Interviewer: A loop tryptophan, next to a cysteine and a glutamate, marks this site on a Rieske (2Fe-2S) protein from Alphaproteobacteria.

The target sequence is: MPFHVVAQVSDIPVGQRKLVEVKGREVVIFNHEGEFFAVLNRCPHQGGRLCDGLLTVAITSNEPGHYEYIPERQVIRCPWHAWEFDIRTGKSWCEPDRVKVRTYKTEVLPGTKLVRGEYTAEIFPVKTENDYILIDA

The starting 71-residue minibinder is: DREILKRRVEWLEENYEYFKEKAGDKKEALEELKEFLDEGKEYLESGKPLKPPKEEFIRAANALVYIIKNQ

Predicted structure:
Amino acid sequence: MPFHVVAQVSDIPVGQRKLVEVKGREVVIFNHEGEFFAVLNRCPHQGGRLCDGLLTVAITSNEPGHYEYIPERQVIRCPWHAWEFDIRTGKSWCEPDRVKVRTYKTEVLPGTKLVRGEYTAEIFPVKTENDYILIDA
Amino acid sequence: DREILKRRVEWLEENYEYFKEKAGDKKEALEELKEFLDEGKEYLESGKPLKPPKEEFIRAANALVYIIKNQ
Repeated sequence: MPFHVVAQVSDIPVGQRKLVEVKGREVVIFNHEGEFFAVLNRCPHQGGRLCDGLLTVAITSNEPGHYEYIPERQVIRCPWHAWEFDIRTGKSWCEPDRVKVRTYKTEVLPGTKLVRGEYTAEIFPVKTENDYILIDA
Repeated sequence: DREILKRRVEWLEENYEYFKEKAGDKKEALEELKEFLDEGKEYLESGKPLKPPKEEFIRAANALVYIIKNQ
């Protein structure tokens, strides 16, 4: 799986997201507390746009009428039918084995490594003074 | 917010018979899911306010689906 340069780090401030296109697919990248997470933008249920959804804290439940927050885990909620997907694993928490969204590995590299030919940056303008986000698309 | 709730309630209703089959011995969870479904429909049809905020309603309903499906 080759990594592709998809954005500058500065394009996605903490708490924000960016929709990018890679190999003909829309991918939404979240900057959550300084870490980047990338998921396919199309909800697997009926195609809602995940970039338009709510990024929120995951929950778990072991008995009816109760649920608890899992503050170290986040889900993206589809704005159409409220399916929630773990941004790290892509699994929906309601039906984790049946309803999933594709996720991508992310990496941050300085421009100095990219201009020295270690990664493909063929169509993305790279400057040595900047840092870049790559995904394994 | 009203549209996302509407779509979730409709999905719950369309799949309720499936949830009954999957529930097994989780009758309490199924009964609560039915109550949530009925409350959501009443809100959508008559404008009766949801008792919990819409956010908490969505999360609680999803938690019940999780319990039922992960037997």

How are its mutants judged?

Designer: Structures and outcomes alike come from computation, with no assay behind them. Each mutant is compared with the working design, the best so far, and its mutations carry forward only if it wins.

Interviewer: What is the verdict on Arg8→Phe with Ile67→Leu?

Designer: Binder Arg8 hydrogen-bonds to the target's His81 backbone and touches its Ala82, while Ile67 rests against target Ser61, Glu63 and Pro64. The verdict is unfavourable: predicted binding goes down. No reliable binding arrangement emerges, and neither mutation can be blamed alone.

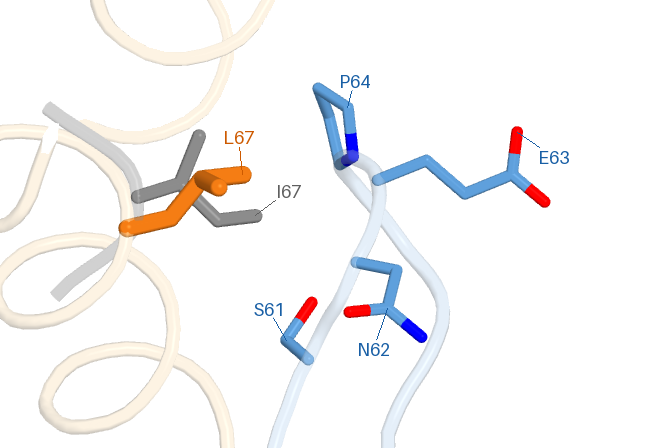
Ile67→Leu beside target Ser61, Glu63 and Pro64, with the old side chain gray, the new one orange and target residues blue. Dashes in these pictures mark polar contacts in a single prediction; the text goes by what most predictions agree on, which may be fewer bonds.

Interviewer: Do Ile4→Met, Gly40→Ala and Ala60→Lys tighten or loosen binding?

Designer: In helix 1, Ile4 touches target Arg77, Pro79 and Ala82. Gly40 in helix 2 has no lasting contact, and Ala60 in helix 3 meets target Tyr67. Binding tightens in the prediction, so all three carry forward. Met4 keeps the same partners, Ala40 gains none, and Lys60 grazes target Gly65 and Tyr67. These contacts don't explain the gain.

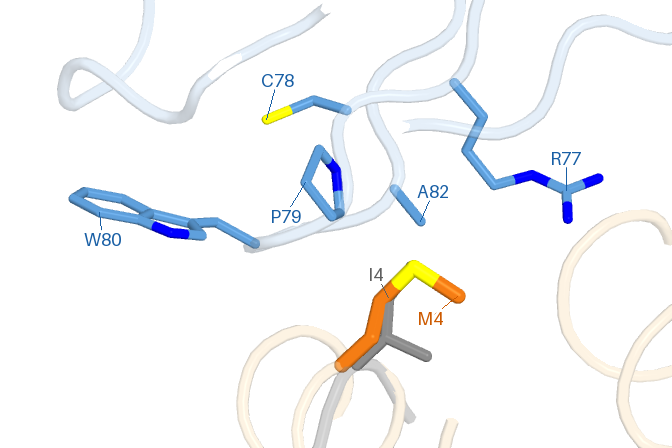
Ile4→Met beside target Arg77, Pro79 and Ala82.

Interviewer: Which way does binding move with Met4→Trp, Arg7→Met and Trp11→Ile?

Designer: Met4 has those three partners, Arg7 hydrogen-bonds to the target backbone at Pro79 and Trp80, and Trp11 lies against target Trp83. Predicted binding moves sharply downward, with no dependable placement. Methionine cannot make arginine's side-chain hydrogen bonds, one possible cause among several.

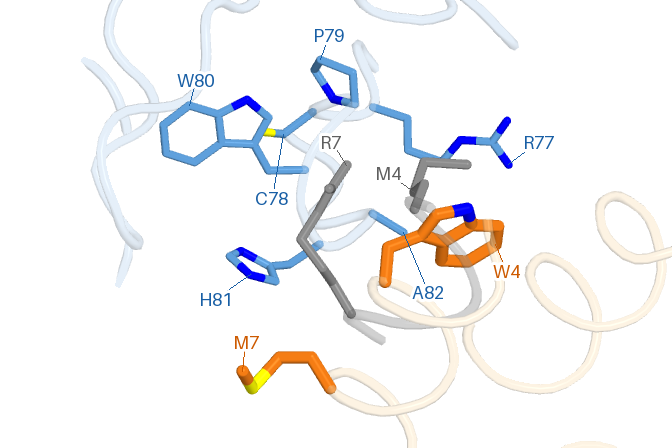
Met4→Trp and Arg7→Met beside target Pro79, Trp80 and His81.

Interviewer: What does Asn62→Gln do to affinity?

Designer: Asn62, in helix 3, hydrogen-bonds to the target's Ala82 backbone and touches its Cys94 and Trp93, that loop tryptophan. The mutation lowers predicted affinity. Glutamine adds a hydrogen bond to target Glu84 but leaves Cys94, while binder Met4 loses target Arg77 and binder Ala63 loses Trp93. The extra length may disturb packing in this design.

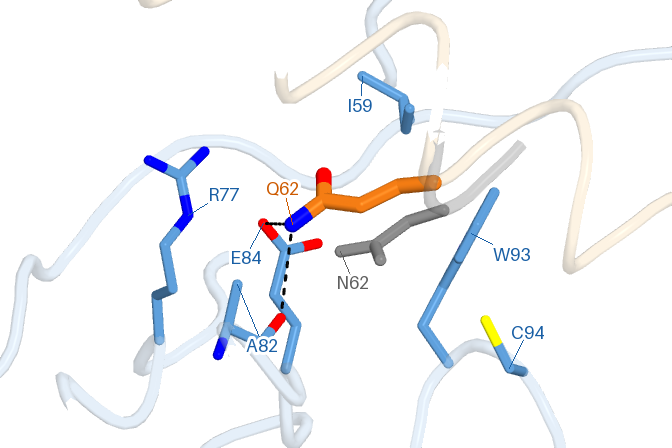
Asn62→Gln beside target Ala82, Glu84 and Trp93.

Interviewer: How does the mutant with Glu55→Tyr, Arg59→Ile and Lys60→Phe compare?

Designer: Binder Glu55 and Arg59 form salt bridges with target Arg77 and Glu84, respectively. Arg59 also bonds to the target's Val57 backbone, and Lys60 brushes its Tyr67. The mutant is predicted to fall far short of the working design, without a credible pose. Removing both charge pairs plausibly contributes.

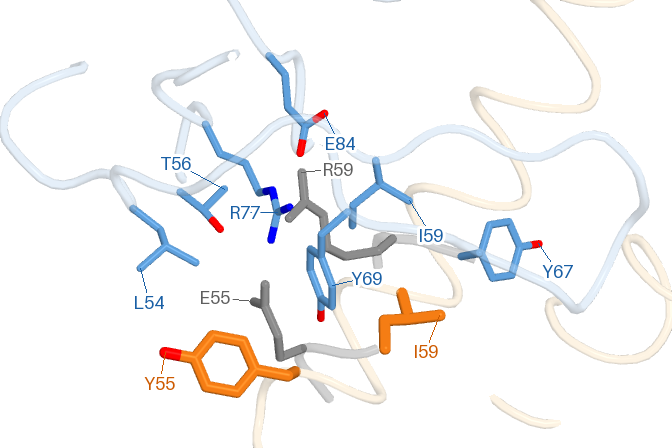
Arg59→Ile and Glu55→Tyr beside target Tyr67, Arg77 and Glu84.

Interviewer: Does pairing Arg8→Phe with Asn62→Gln make binding tighter?

Designer: Arg8 and Asn62 bond to the target backbone at His81 and Ala82, respectively. Yes, predicted binding is much tighter, and both mutations are kept. Phe8 settles against target Ala82, while Gln62 hydrogen-bonds to target Ala82 and Glu84 and gains a backbone hydrogen bond with Trp93. Binder Trp11 gains target His81, and binder Val65 gains Trp93. Since glutamine alone loses, Phe8 may seat the binder in a way that accommodates it.

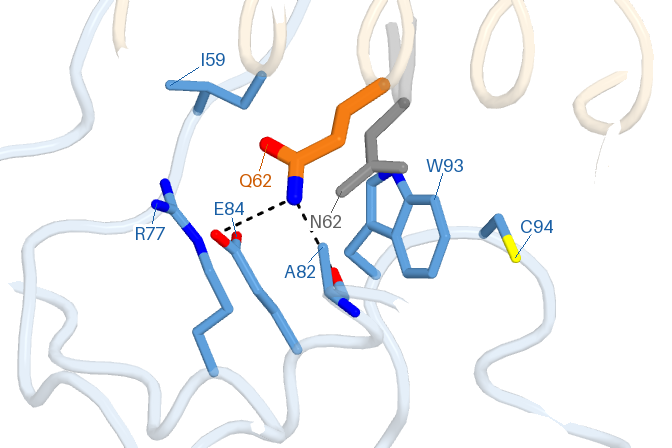
Asn62→Gln beside target Glu84, Trp93 and Cys94.

Interviewer: How would you judge Met4→Ile, Lys60→Val and Ala63→Trp?

Designer: Met4 touches target Pro79 and Ala82, Lys60 meets target Tyr67, and Ala63 skims target Ile59, Ser61, His66 and Tyr67. Very unfavourably: computed binding drops steeply, and the placement is uncertain. Tryptophan may not fit alanine's space, though its effect isn't isolated.

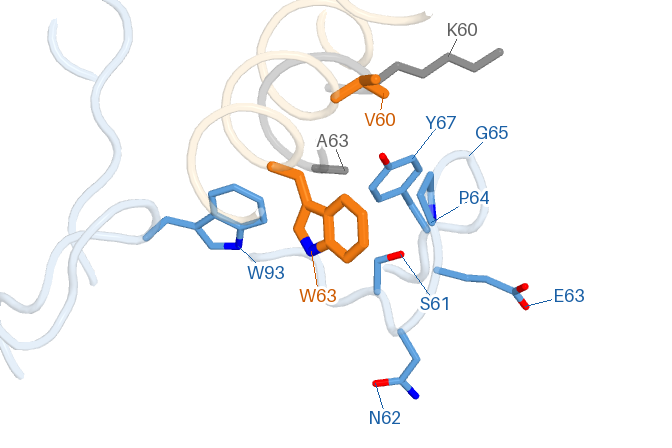
Ala63→Trp and Lys60→Val beside target Ser61, Tyr67 and Trp93.

Interviewer: Is binding tightened or loosened by Trp11→Phe with Glu55→Ser?

Designer: Trp11 now hydrogen-bonds to target His45 and touches its His81 and Trp83, while Glu55 pairs with target Arg77. Greatly loosened, by the look of the prediction. Phe11 retains only Trp83, and Ser55 has no stable partner. Losing the ring NH, the negative charge or both could account for it.

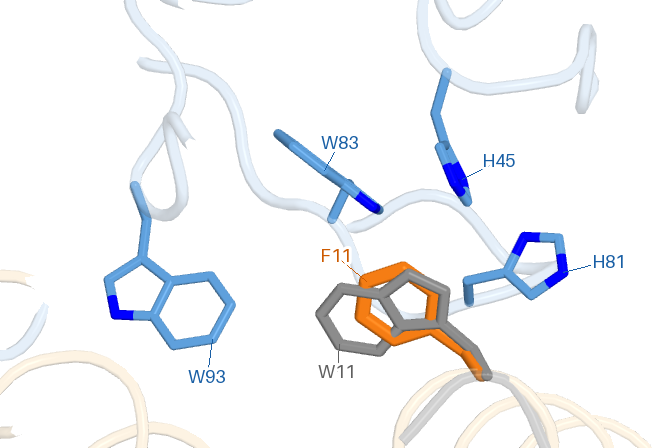
Trp11→Phe beside target His45, His81 and Trp83.

Interviewer: In which direction does Ala63→Arg take binding?

Designer: Binder Ala63 only grazes the target loop around Ser61. Steeply downward, as modelled. Arginine bonds to the target backbone at Thr60 and His66, but binder Gln62 loses its backbone bond with Trp93, and binder Glu28 loses target Pro64. The bulk probably gains local contacts by displacing others.

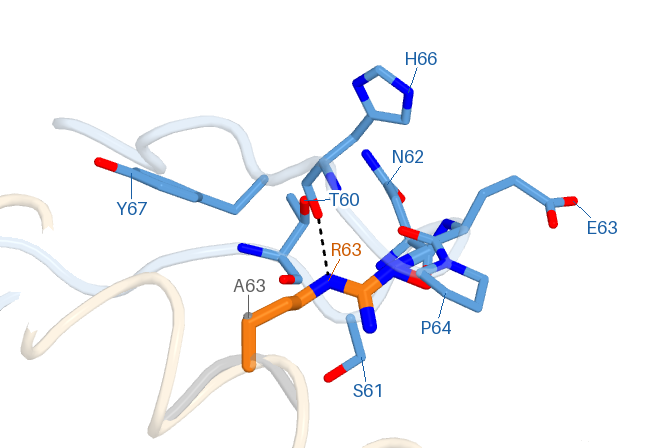
Ala63→Arg beside target Thr60, His66 and Tyr67.

Interviewer: How do Arg7→Val, Glu28→Asp and Glu32→His affect affinity?

Designer: Arg7 holds the target's Pro79 and Trp80 backbone. Both helix 2 glutamates touch target Pro64, and Glu32 bonds to its Gly65 backbone. Expected affinity falls a long way, with no convincing pose. Valine cannot replace arginine's hydrogen bonds, but the helix 2 mutations may matter too.

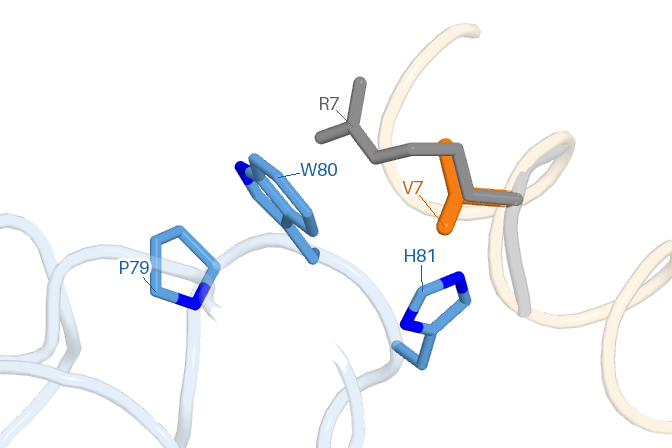
Arg7→Val, overlaid on the earlier design's pose, beside target Pro79, Trp80 and His81.

Interviewer: How do Arg7→Phe, Glu55→Trp and Ile67→Lys fare against the working design?

Designer: Arg7 supplies those backbone bonds, Glu55 the bridge to target Arg77, and Ile67 the packing around target Pro64. The mutant falls well short in predicted affinity and cannot be placed reliably. Each position changes chemical character, so any could be responsible.

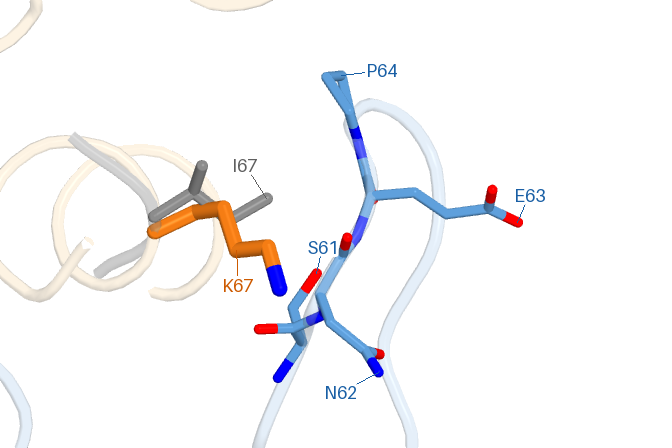
Ile67→Lys, overlaid on the earlier design's pose, beside target Ser61, Glu63 and Pro64.

Interviewer: Does the mutant with Glu28→Ile and Ile67→Gln bind more tightly?

Designer: Both original residues lean on target Pro64. No, far less tightly in the prediction. Gln67 gains a bond to the target's Ser61 backbone, but Ile28 has no lasting contact, and binder Glu32 loses target Pro64 and Gly65. The new bond seemingly cannot offset helix 2's losses.

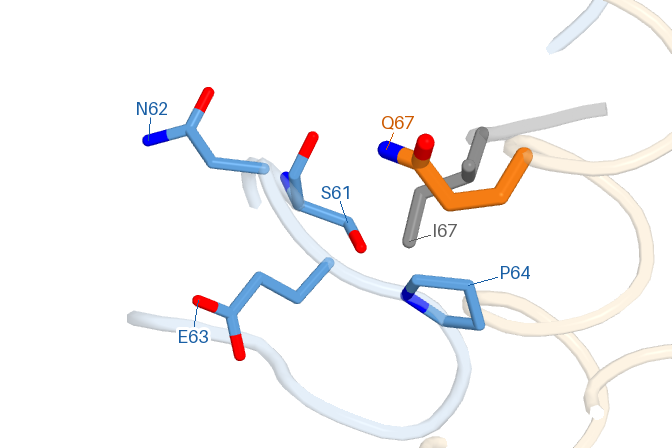
Ile67→Gln beside target Ser61, Glu63 and Pro64.

Interviewer: What is your verdict on Glu56→Trp with Ala63→Tyr?

Designer: Binder Glu56 and Ala63 both lightly brush target Tyr67. Strongly unfavourable: predicted binding goes far down, leaving no trustworthy pose. Crowding would fit all three large replacements for Ala63, although Trp56 may share the blame.

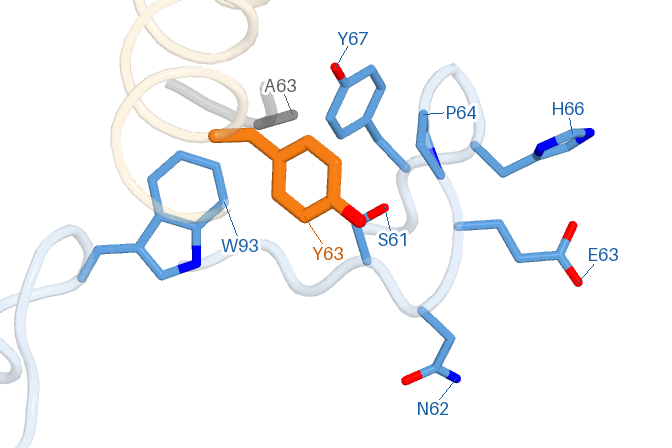
Ala63→Tyr beside target Ser61, His66 and Tyr67.

Interviewer: Does Lys69→Leu tighten or loosen binding?

Designer: Lys69, near the end of helix 3, touches target Cys94 and forms a salt bridge with its Glu95. Modelled binding tightens, and leucine stays. It touches both residues without the bridge, while binder Tyr18 gains a hydrogen bond to Glu95 and binder Tyr66 one to target Thr60. Leucine may preserve the packing while freeing Glu95 for Tyr18.

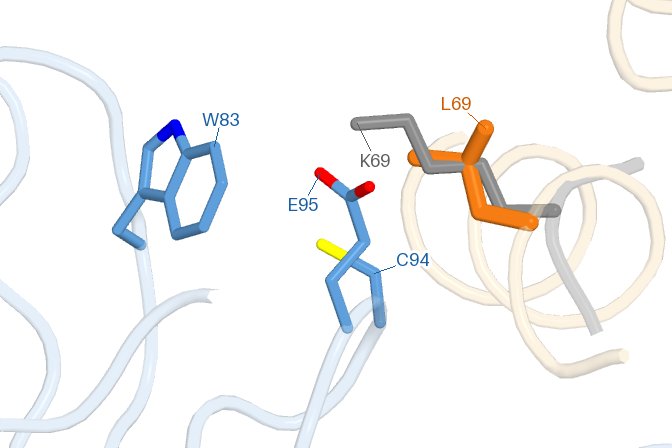
Lys69→Leu beside target Trp83, Cys94 and Glu95.

Interviewer: Which way does binding go with Glu56→Asn?

Designer: Binder Glu56 makes only glancing contact with target Tyr67. Predicted binding goes sharply downward, and no pose is convincing. That contact doesn't explain the loss; perhaps the negative charge helps stabilize helix 3.

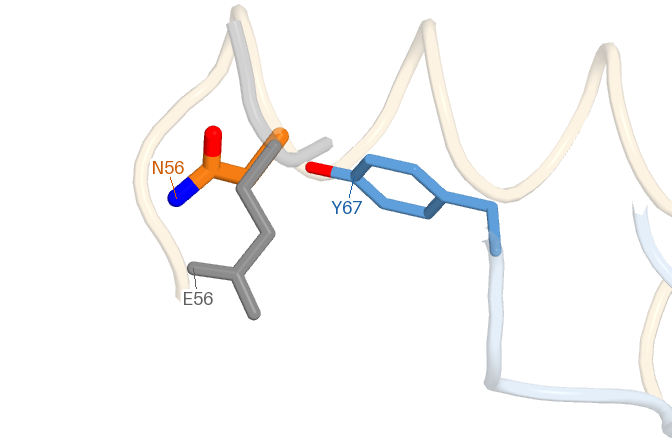
Glu56→Asn, overlaid on the earlier design's pose, beside target Tyr67.

Interviewer: What happens to affinity with Val65→Arg?

Designer: Binder Val65 nestles against target Trp93 and Cys94. The mutation greatly lowers computed affinity. Arginine keeps only Cys94, and binder Gln62 loses its bonds to target Glu84 and Trp93. A long, charged side chain probably suits this nonpolar patch poorly.

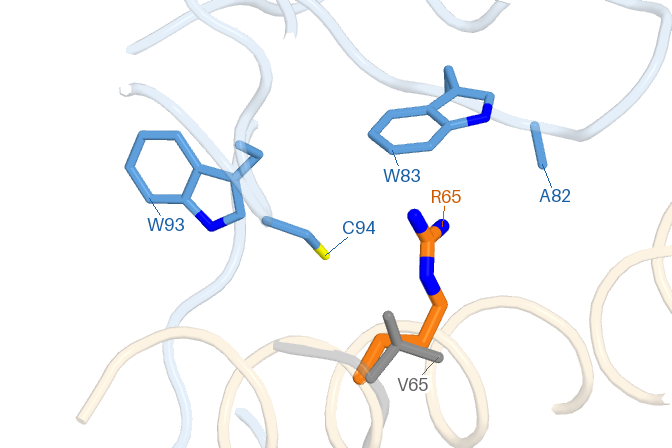
Val65→Arg beside target Trp83, Trp93 and Cys94.

Interviewer: How does Leu69→Arg compare with the working design?

Designer: Binder Leu69 rests on target Cys94 and Glu95. The mutant falls short in predicted affinity. The salt bridge to Glu95 returns, but binder Tyr18 loses its bond there, and binder Val65 loses Cys94. As with lysine, a positive charge may compete with Tyr18.

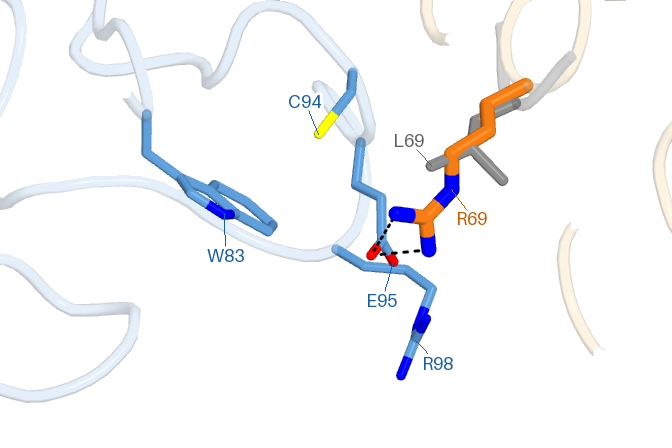
Leu69→Arg beside target Cys94, Glu95 and Arg98.

Interviewer: Does Gln62→Asn give tighter binding?

Designer: Binder Gln62 links target Ala82, Glu84 and Trp93. No, predicted binding is far weaker. Asparagine keeps only the Ala82 bond, the binder shifts, and its Trp11, Tyr18 and Glu32 each lose a contact. Glutamine's reach apparently matters in this design, although asparagine does better in the earlier one carrying Arg8.

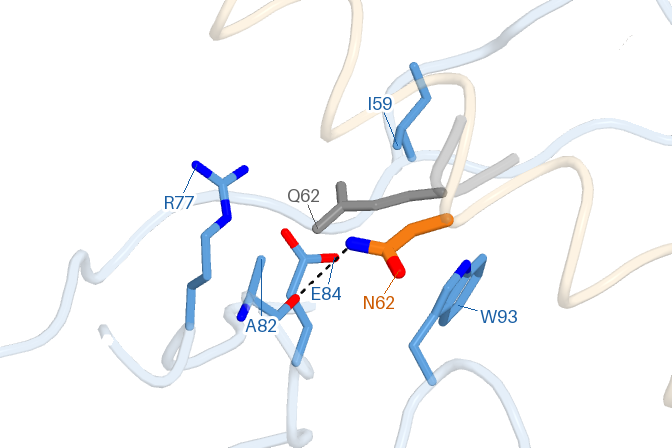
Gln62→Asn beside target Ala82, Glu84 and Trp93.

Interviewer: Which design is best overall?

Designer: The one carrying Ile4→Met, Arg8→Phe, Gly40→Ala, Ala60→Lys, Asn62→Gln and Lys69→Leu. It is predicted to bind far better than the start, with a confidently modelled interface.

Its sequence is: DREMLKRFVEWLEENYEYFKEKAGDKKEALEELKEFLDEAKEYLESGKPLKPPKEEFIRKAQALVYIILNQ

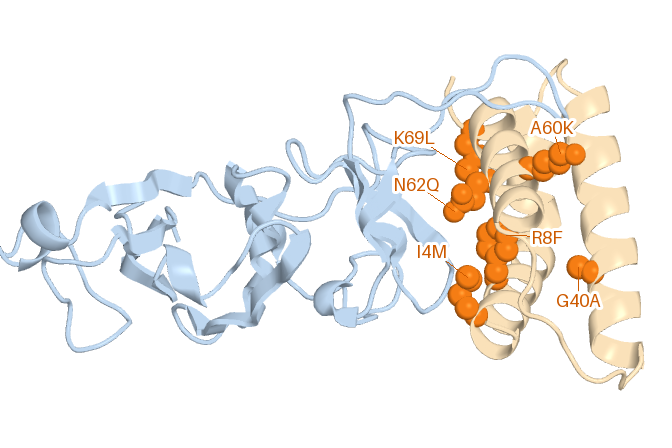
The final complex, with the target pale blue, the binder pale orange and side chains that differ from the start as orange spheres.

Interviewer: What does this target want from a binder?

Designer: Around target Trp93, Cys94 and Glu95, the predictions favor a hydrogen-bonding glutamine at binder position 62, in company with Phe8, and nonpolar side chains at 65 and 69. They also favor a small residue at binder position 63 and, for unclear reasons, glutamate at 56.

Less certainly, because these change only in groups, they favor keeping binder Arg7 for backbone hydrogen bonds, Trp11 against the target's histidines, Glu55 and Arg59 opposite target Arg77 and Glu84, and binder Glu28, Glu32 and Ile67 around target Pro64.

They argue against bulk at binder position 63, arginine at 65 and positive charge at 69. A new hydrogen bond or salt bridge tends not to improve predicted binding here when it costs contacts elsewhere.